Biochemist: What are we binding here, and what do we start from?

Structural biologist: The target is an SprT-like domain-containing protein known from a marine sediment metagenome, and the sequence shown may be only one domain of it. SprT-like domains are related to zinc-dependent proteases. The binder is a 68-residue minibinder. Every structure and every change in binding discussed here is a model's prediction; none of it was observed in an experiment.

Biochemist: Here are the two starting sequences.

Target: MARKPSDLDKRAAKGFQELANISDFFPVSCRFRRIVKPNARGFWLQGAEEFKKHFGYASNYFAGALEYIRLATGWSYPYRSLDVTILKGKRQTSSGAATVGLHGFKSGDIHLVWANGEFTWTVLHELVHLYKKGWEEDRVEQQALRLTLGV

Starting binder: MKLNKDIKKMSIEELIEEIEEILEIAKKKLSKKRVKENEEIFEKLKKKKSKEKLRFLLRYIIKKVYKN

Folding the sequences together gives this model.
């Protein structure tokens, strides 16, 4: 059961951080939570530190991911900000699932379950949903695949 | 789904061969449009010769073919 990110995830994170550094500021709010019960969330106290260790600063990571999508597709992000909730499940039972974020008037919202491997795909998959609300799941998945692989 | 090959240990040539194999199986289980899209991605990745990207594609197609 590997816990470290793949080489693909590390390379993507570096690129996202670089894009964020050369781009205009974009407001991203990141929260780290753990699932306590099916309907209850608690704080994941170590989450920001673990994320920084693997991917760099979380707000920059997601701002860079948005800029990457803009450059790769020409799409305009339709909201003024992004809210991200990163969820930690039980170590032994985590399957690595992503949830679709909720759409607000001013902010996009995504929820991600942190799973080893595939994190770049998971992030891009949820972000494509925000850019393309009317797309069916298969179409979103194919776009996320192309974005993840750079094709 | 029996995936007893260790994808992390495959060479680029082995990865290409495995993707070719799974794409033939995919023709029987996925729509023609979906197979064609994956084939187009595969052709682009063969030119780049990136093990990590080929591994990702292989895992992705396997998951779609054996989803149930």
């Amino acid at each position: 059961m590997a816990r470290k990110p793949s080489d693909l995830d590390k390379r993507a994170a570096k690129g996202f951080q670089e894009l964020a550094n050369i781009s205009d500021f974009f407001p991203v709010s990141c929260r780290f939570r753990r699932i306590v019960k099916p309907n209850a969330r608690g704080f994941w106290l170590q989450g920001a530190e673990e994320f920084k260790k693997h991917f760099g600063y979380a707000s920059n990571y997601f701002a860079g991911a948005l800029e990457y999508i803009r450059l790769a597709t020409g799409w305009s992000y339709p909201y003024r900000s992004l809210d991200v909730t990163i969820l930690k499940g039980k170590r032994q039972t985590s399957s690595g699932a992503a949830t679709v974020g909720l759409h607000g008037f001013k902010s996009g919202d995504i929820h991600l379950v942190w799973a080893n491997g595939e994190f770049t795909w998971t992030v891009l998959h949820e972000l494509v949903h925000l850019y393309k609300k009317g797309w069916e799941e298969d179409r979103v998945e194919q776009q996320a695949l192309r974005l993840t692989l750079g094709v | 789904m029996k995936l007893n090959k260790d994808i992390k240990k495959m060479s680029i040539e082995e990865l290409i061969e495995e993707i070719e194999e799974i794409l033939e199986i995919a023709k029987k289980k996925l729509s023609k449009k979906r197979v064609k899209e994956n084939e187009e991605i595969f052709e682009k990745l063969k030119k780049k010769k990136s093990k990590e990207k080929l591994r990702f594609l292989l895992r992705y197609i396997i998951k779609k073919v054996y989803k149930n």

Biochemist: Where do they meet?

Structural biologist: On the target, the site is mostly helical: Asp7, Leu8 and Arg11 from one stretch, Trp121 from another, and Asp138 through Leu149 towards the end of the chain. Glu118, Gly150 and Val151 add loop edges. So it offers a greasy strip, Leu8, Trp121, Leu145 and Leu149, flanked by acids and by two arginines, Arg11 and Arg146. The binder answers with its helices 2 and 3. Phe56 on helix 3 has the broadest contact, covering the target's Leu8, Glu118, Trp121, Leu145, Thr148 and Leu149.

Biochemist: The first mutant is S50D, in the loop between those two helices. Is binding to the target enhanced?

Structural biologist: Yes, enhanced, by the model's reckoning, and S50D joins the template. Ser50 has no steady partner, whereas Asp50 forms a salt bridge with the target's Arg11. Glu52 gives up its own salt bridge to Arg11 and its hydrogen bond to the backbone of Leu8, while Lys53 now also touches Leu8. The likely benefit is an acid placed opposite a basic residue.

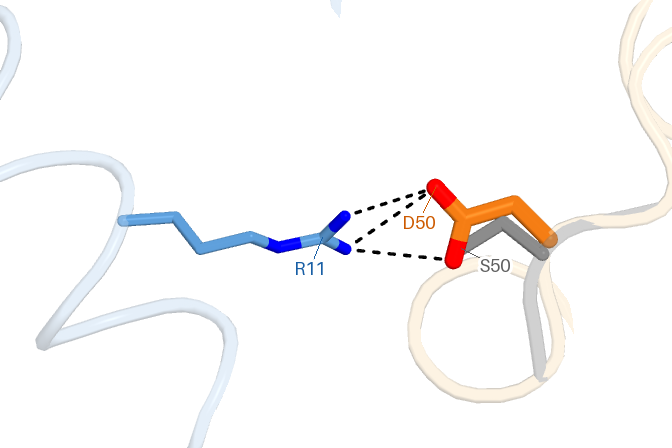
Close-up of S50D with the target's Arg11; the old side chain is gray, the new one orange and the target blue. Here and below, any dashes link polar atoms that lie close in one sampled model; the text goes by what most predictions agree on, which may be fewer bonds.

Biochemist: Next is E37V/L57V, one swap on helix 2 and one on helix 3. Is it correct to say that this mutant outperforms the template?

Structural biologist: Incorrect; it is predicted to underperform badly, so the template stays. Yet Val37 still lies against the target's Gln142, as Glu37 did, and Val57 still meets Leu149, as Leu57 did. Arg34 even gains a salt bridge with Glu141, and Tyr60 reaches Trp121. On the other side, Glu52 loses Leu8 and Lys53 comes near the like-charged Arg11. These contacts don't explain so large a drop, and the two swaps can't be separated.

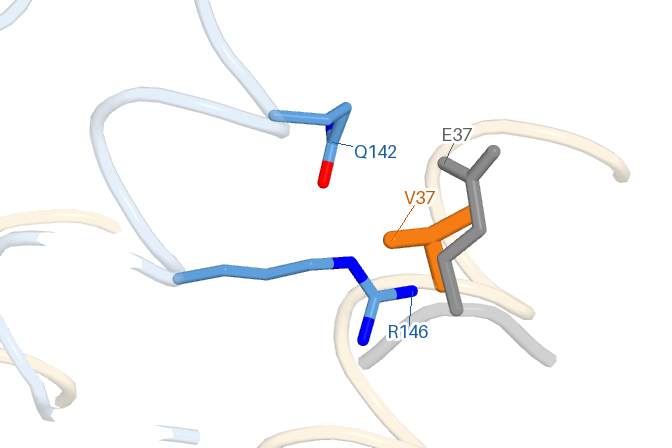
Close-up of E37V with the target's Gln142 and Arg146.

Biochemist: What is the verdict on L45R, on helix 2?

Structural biologist: Detrimental, and by a large predicted margin; the template is unchanged. Leu45 sits against the target's Leu149. With Arg45 the model can't settle on a reliable placement, so there are no new contacts to read. As this is a single swap, the loss belongs to it. Presumably a long charged side chain is a poor match for a greasy neighbor.

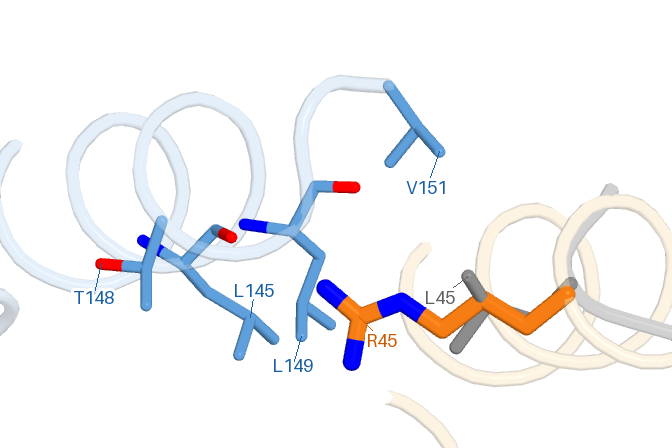
Close-up of L45R, laid onto the earlier design's pose, with the target's Leu145, Thr148, Leu149 and Val151.

Biochemist: Now E37I/K48G/L57Y: two swaps on helix 2 and one on helix 3. In terms of binding, is it an improvement or a regression?

Structural biologist: Neither; it is predicted to perform on par, and the template stays. Ile37 keeps the contact with the target's Gln142. Gly48 drops a slight touch on Gly150 and Val151. Tyr57 holds Leu149 and adds Leu145. Nearby, Arg59 pairs with Glu118, while Tyr60 reaches Trp121 and hydrogen-bonds to Glu141. Those extra contacts bring no predicted gain, and nothing here shows what offsets them.

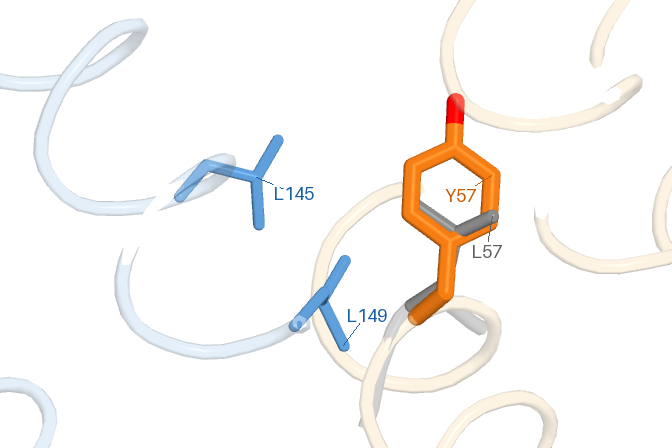
Close-up of L57Y with the target's Leu145 and Leu149.

Biochemist: Does E52Q/K53S, both on helix 3, strengthen or weaken the complex?

Structural biologist: It weakens it, the model says, so neither swap is kept. Gln52 still touches the target's Asp7 and Leu8, and no longer sets a negative charge beside Asp7. Lys53 is the bigger change: it covers Leu8 and Leu149 and hydrogen-bonds to the backbone of Leu149, whereas Ser53 has only a hydrogen bond to Arg11. The shorter side chain probably gives up too much contact, though the swaps were made together.

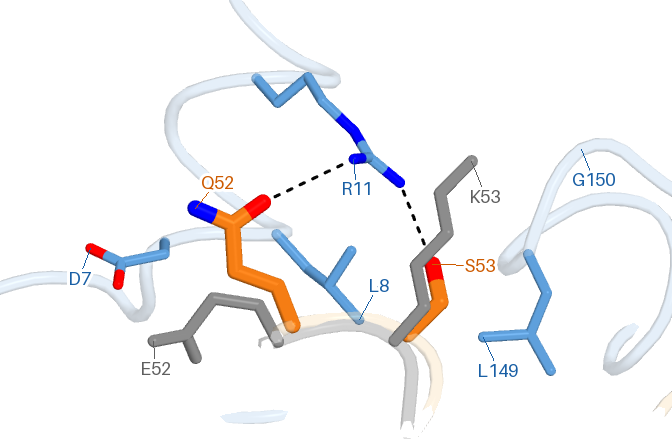
Close-up of E52Q and K53S with the target's Asp7, Leu8, Arg11, Leu149 and Gly150.

Biochemist: What's the likely effect of E52M/K53W/K63H, all on helix 3?

Structural biologist: Likely a large loss in binding; the template holds. Met52 and Trp53 actually touch plenty: Met52 meets the target's Asp7, Leu8 and Arg11, and Trp53 meets Leu8, Thr148 and Leu149. But Trp53 lacks the lysine's hydrogen bond to the Leu149 backbone, and His63 replaces a salt bridge to Glu118 with a light brush against Trp121 and Glu141. Glu40 also loses its salt bridge with Arg146, although Glu37 picks one up. Lost charge pairing may contribute, but no single swap can be blamed.

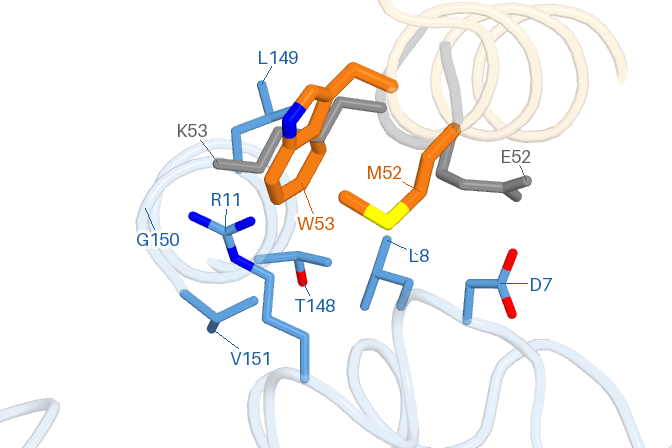
Close-up of K53W and E52M with the target's Asp7, Leu8, Arg11, Thr148, Leu149, Gly150 and Val151.

Biochemist: Then N4K/E37D/K47E, with Asn4 in a loop and the other two on helix 2. Is binding enhanced?

Structural biologist: Yes, enhanced, as predicted, and all three swaps enter the template. Asp37 keeps the contact Glu37 had with the target's Gln142 and adds a salt bridge with Arg146. Positions 4 and 47 have no steady target contact before or after. The new charge pair is a plausible reason, but the other two swaps could still matter indirectly.

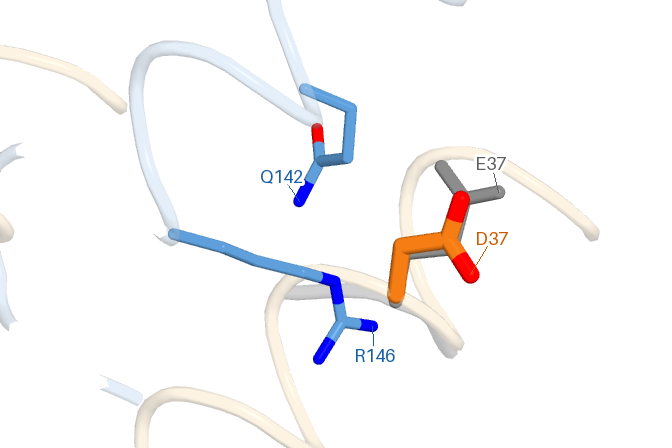
Close-up of E37D with the target's Gln142 and Arg146.

Biochemist: D37N/E40Q turns two helix 2 acids into their amides. Is it correct to say it outperforms the template?

Structural biologist: Incorrect; it is predicted to underperform, and both acids stay. Asp37 and Glu40 each form a salt bridge with the target's Arg146. Asn37 and Gln40 still hydrogen-bond to Arg146, and Asn37 also to Gln142, but they are neutral. Asn38 loses its hydrogen bond to Gln142 as well. The inference is that Arg146 prefers a full negative charge to a merely polar partner.

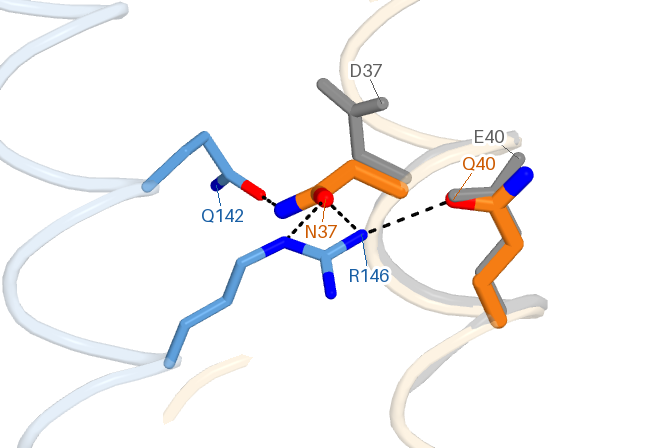
Close-up of D37N and E40Q with the target's Gln142 and Arg146.

Biochemist: Verdict on E40V/L45F/D50S, two swaps on helix 2 and one in the loop?

Structural biologist: Detrimental, with a large predicted loss; the template stands. The model finds no dependable placement, so the new side chains can't be assigned contacts. What is removed is clear: Glu40's salt bridge with the target's Arg146, Asp50's with Arg11, and Leu45's contact with Leu149. Losing two acids that face arginines probably hurts, but the share due to Phe45 is unknown.

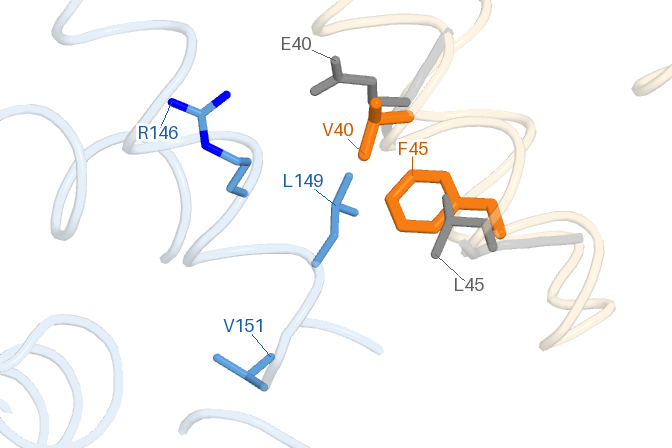
Close-up of L45F and E40V with the target's Arg146, Leu149 and Val151.

Biochemist: N38Y/K44Y puts two tyrosines on helix 2. Improvement or regression?

Structural biologist: A regression, in the model's estimate, so neither is carried forward. Asn38 hydrogen-bonds to the target's Gln142; Tyr38 lies against Gln142 and Leu145 instead. Tyr44 keeps Lys44's contact with Val151 and removes a positive charge from beside Arg146. Meanwhile Leu45 loses Leu149 and Glu52 loses Leu8. The bulkier rings may disturb those neighbors, though the pair can't be split.

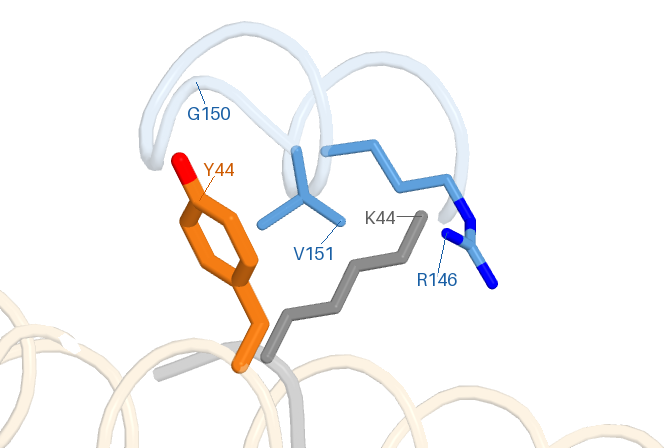
Close-up of K44Y with the target's Arg146, Gly150 and Val151.

Biochemist: Does D37A/E40R/K53R, two swaps on helix 2 and one on helix 3, strengthen or weaken the complex?

Structural biologist: It weakens it, according to the prediction, and the template is kept. Ala37 still touches the target's Gln142 but can't pair with Arg146, and Arg40 puts a like charge beside that same residue. Arg53 keeps both of Lys53's interactions with Leu149, loses Leu8 and comes near Arg11. Adding positive charge around two target arginines is the likely problem, with the three swaps sharing the blame.

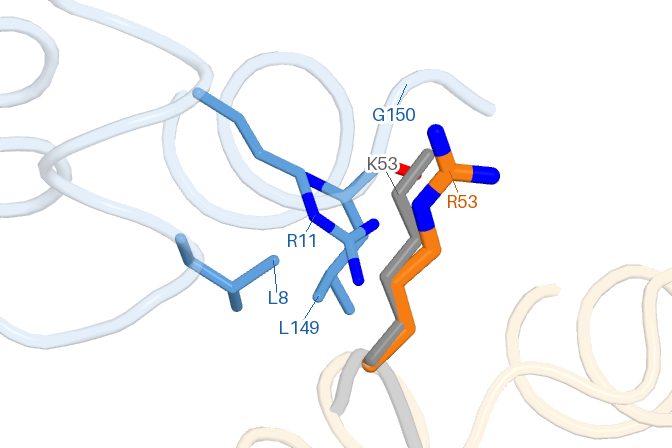
Close-up of K53R with the target's Leu8, Arg11, Leu149 and Gly150.

Biochemist: What's the likely effect of D37E/D50K/E52Y, which touches helix 2, the loop and helix 3?

Structural biologist: Likely a large loss in binding; nothing is kept. Again the model offers no trustworthy placement. In the template, Asp37 pairs with the target's Arg146, Asp50 pairs with Arg11, and Glu52 touches Asp7 and Leu8. Lys50 would set a positive charge where an acid had met Arg11, a plausible source of trouble, but the mutant doesn't isolate it.

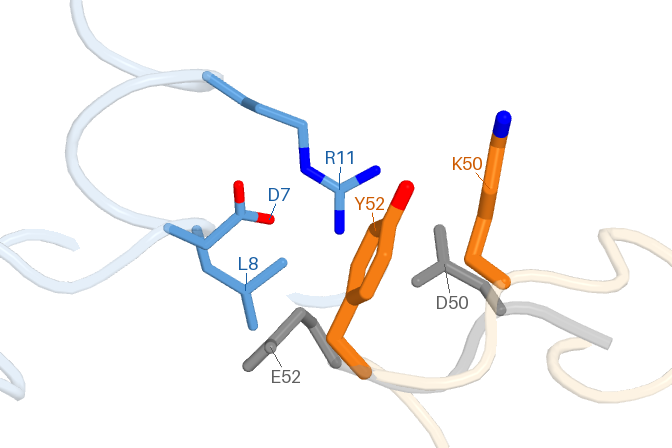
Close-up of E52Y and D50K, laid onto the earlier design's pose, with the target's Asp7, Leu8 and Arg11.

Biochemist: N38Y/K44I/Y60F has two swaps on helix 2 and one on helix 3. Is binding enhanced?

Structural biologist: No, essentially unaltered in the prediction, so the template remains. Phe60 keeps Tyr60's contact with the target's Leu145 and adds Trp121. Ile44 still meets Val151, without the lysine's charge near Arg146. Tyr38, however, trades a hydrogen bond to Gln142 for contact with Leu145, Asp37 loses its salt bridge with Arg146, and Leu45 loses Leu149. Gains and losses may cancel.

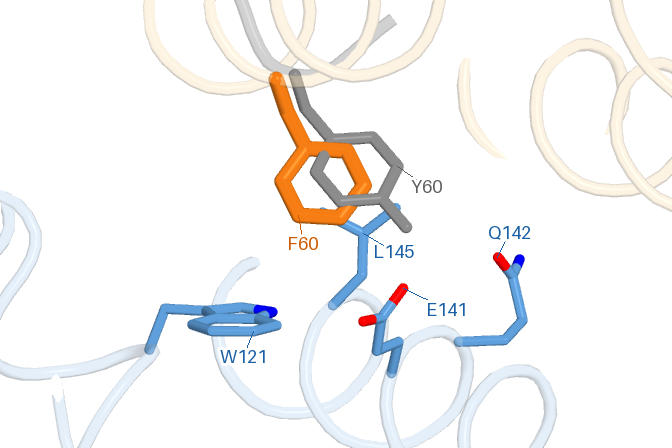
Close-up of Y60F with the target's Trp121, Glu141, Gln142 and Leu145.

Biochemist: R34I/Y60F pairs that Phe60 with a helix 2 swap. Does it outperform the template?

Structural biologist: Correct; it is predicted to outperform it, and both swaps are carried forward. Arg34 has salt bridges with the target's Asp138 and Glu141; Ile34 gives them up and rests against Asp138 and Gln142. Lys64, already paired with Glu141, now pairs with Asp138 too, and Asp37 gains a hydrogen bond to Gln142. Phe60 covers Trp121, Glu141 and Leu145. A ring without a hydroxyl plausibly suits that greasy patch, but the gain belongs to the pair.

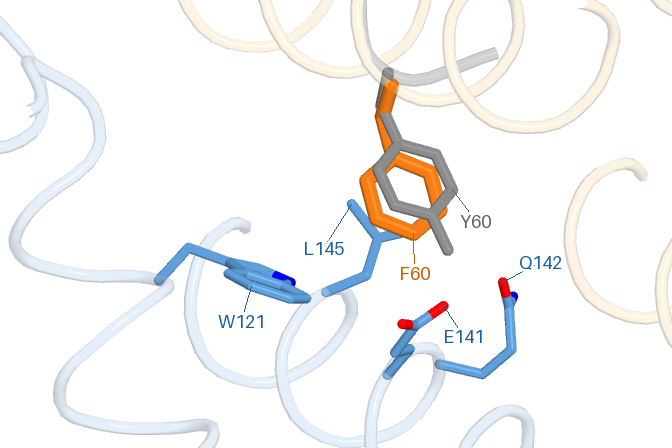
Close-up of Y60F in the R34I/Y60F mutant, with the target's Trp121, Glu141, Gln142 and Leu145.

Biochemist: Verdict on D37L/N38V/L45V, all on helix 2?

Structural biologist: Detrimental, with a large predicted drop; the template stays. Leu37 touches the target's Gln142, Leu145 and Arg146, but without a charge to pair with Arg146. Val38 loses the hydrogen bond to Gln142 and only skims Leu145. Val45 no longer reaches Leu149, perhaps because it is smaller. Glu40's salt bridge with Arg146 goes too. The three effects can't be ranked.

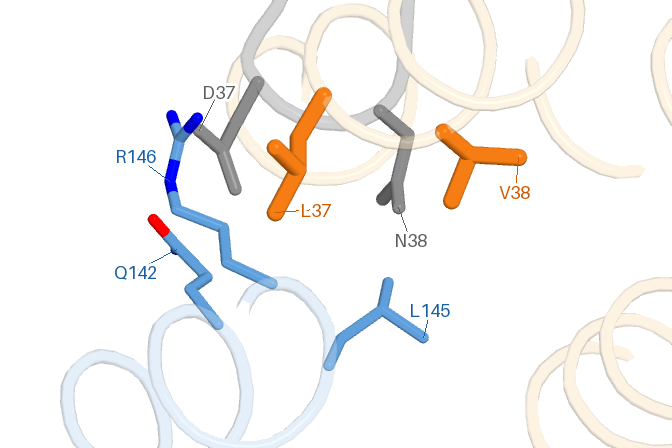
Close-up of D37L and N38V with the target's Gln142, Leu145 and Arg146.

Biochemist: I41M/E52L/K63I changes one residue on helix 2 and two on helix 3. Improvement or regression?

Structural biologist: A regression, and a large one by prediction, so none is kept. Met41 holds the target's Leu145 and Arg146 but exchanges Val151 for Leu149. Leu52 keeps Asp7 and loses Leu8. Ile63 has no steady contact where Lys63 had a salt bridge with Glu118, although Arg59 now pairs with that residue. Glu40 loses Arg146. Fewer charge pairs may be part of it, but the swaps are entangled.

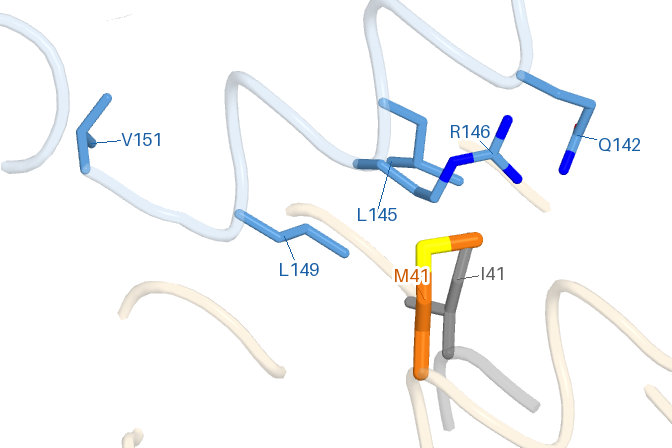
Close-up of I41M with the target's Gln142, Leu145, Arg146, Leu149 and Val151.

Biochemist: Does E52D alone, on helix 3, strengthen or weaken the complex?

Structural biologist: It does neither, in the model's view, and Glu52 stays. Asp52 keeps contact with the target's Leu8, stops touching Asp7 while remaining near its like charge, and gains a salt bridge with Arg11. Since Asp50 already pairs with Arg11, a second acid there may add little.

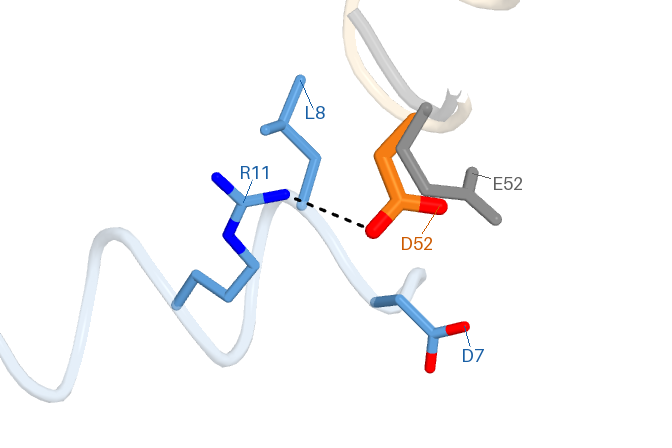
Close-up of E52D with the target's Asp7, Leu8 and Arg11.

Biochemist: What's the likely effect of I41P, on helix 2?

Structural biologist: Likely a large loss in binding, and the template is untouched. Ile41 covers the target's Leu145, Arg146 and Val151. With Pro41 the model gives no reliable placement. Proline generally disrupts a helix, so the damage may well go beyond one side chain.

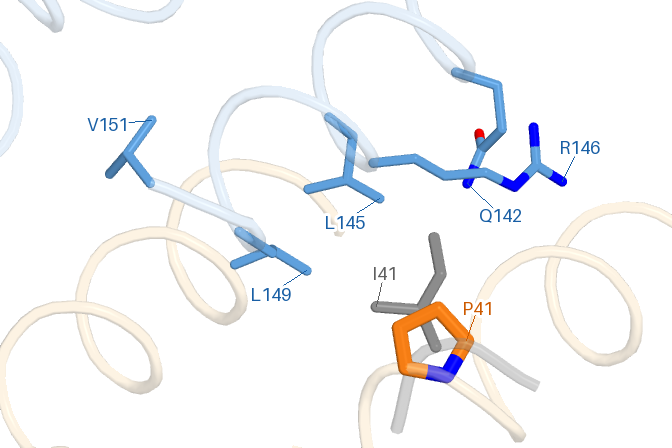
Close-up of I41P with the target's Gln142, Leu145, Arg146, Leu149 and Val151.

Biochemist: And D37E/K49P, on helix 2 and in the loop: is binding enhanced?

Structural biologist: No, essentially unaltered, the model predicts, so the template doesn't change. Asp37's hydrogen bond to the target's Gln142 and salt bridge with Arg146 shrink to a glancing touch from Glu37. Position 49 has no steady contact either way. Lys44 moves off Arg146, a possible relief, while Leu57 loses Leu149. The contacts alone would not have predicted a tie.

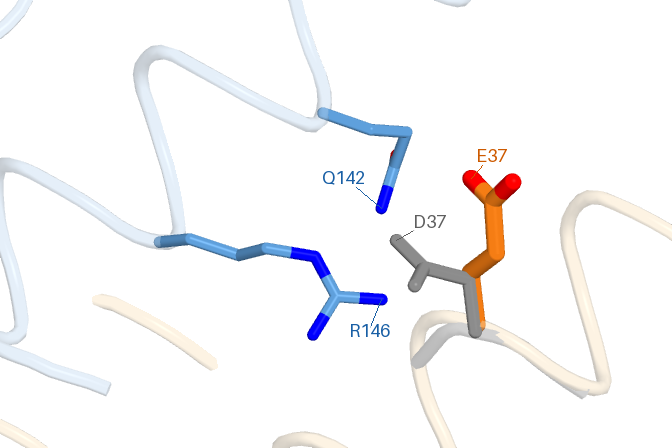
Close-up of D37E with the target's Gln142 and Arg146.

Biochemist: So which design finishes best?

Structural biologist: The template that came out of R34I/Y60F. It carries N4K, R34I, E37D, K47E, S50D and Y60F, and is predicted to bind far better than the starting design, with a confidently modelled interface.

Final binder: MKLKKDIKKMSIEELIEEIEEILEIAKKKLSKKIVKDNEEIFEKLKEKKDKEKLRFLLRFIIKKVYKN

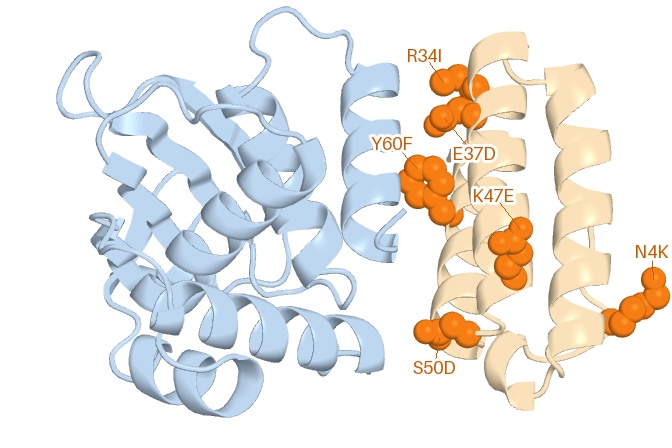
The whole final complex, with the target pale blue, the binder pale orange, and the side chains that differ from the start as orange spheres.

Biochemist: What does this target want from a binder?

Structural biologist: The predictions favor a greasy core with charges matched around it. In the core, Leu45 faces the target's Leu149, and Ile41 covers Leu145, Arg146 and Val151. L45R and I41P each cost a lot on their own, and the other swaps at those positions came in mutants that also lost heavily. Phe56 has the widest contact but was never varied, so its importance is inferred. Position 60 seems to suit an aromatic residue against Trp121 and Leu145; Phe60 is in the best design, though it brought no gain in its other mutant.

Biochemist: And the charges?

Structural biologist: Acids belong opposite the arginines. Asp50 facing Arg11 has the clearest support, as S50D helped alone. Glu40 and Asp37 suit Arg146: every replacement of Glu40 sat in a losing mutant, while position 37 tolerated Glu or Ile in some combinations. At position 52, Asp matches Glu, and the neutral replacements all came in losing mutants. Lysines at 63 and 64 suit the acids Glu118, Asp138 and Glu141, and Lys53 combines contact with Leu8 and Leu149 with a hydrogen bond to the Leu149 backbone. Ile34 shows that a salt bridge isn't always worth keeping, though it was tested only alongside Phe60.

Biochemist: What should a designer avoid?

Structural biologist: Proline within helix 2 at position 41, a charge against Leu149 at position 45, and, more tentatively, extra positive charge near Arg11 or Arg146. Contact counts also deserve caution: several mutants kept or gained contacts and were still predicted to bind worse.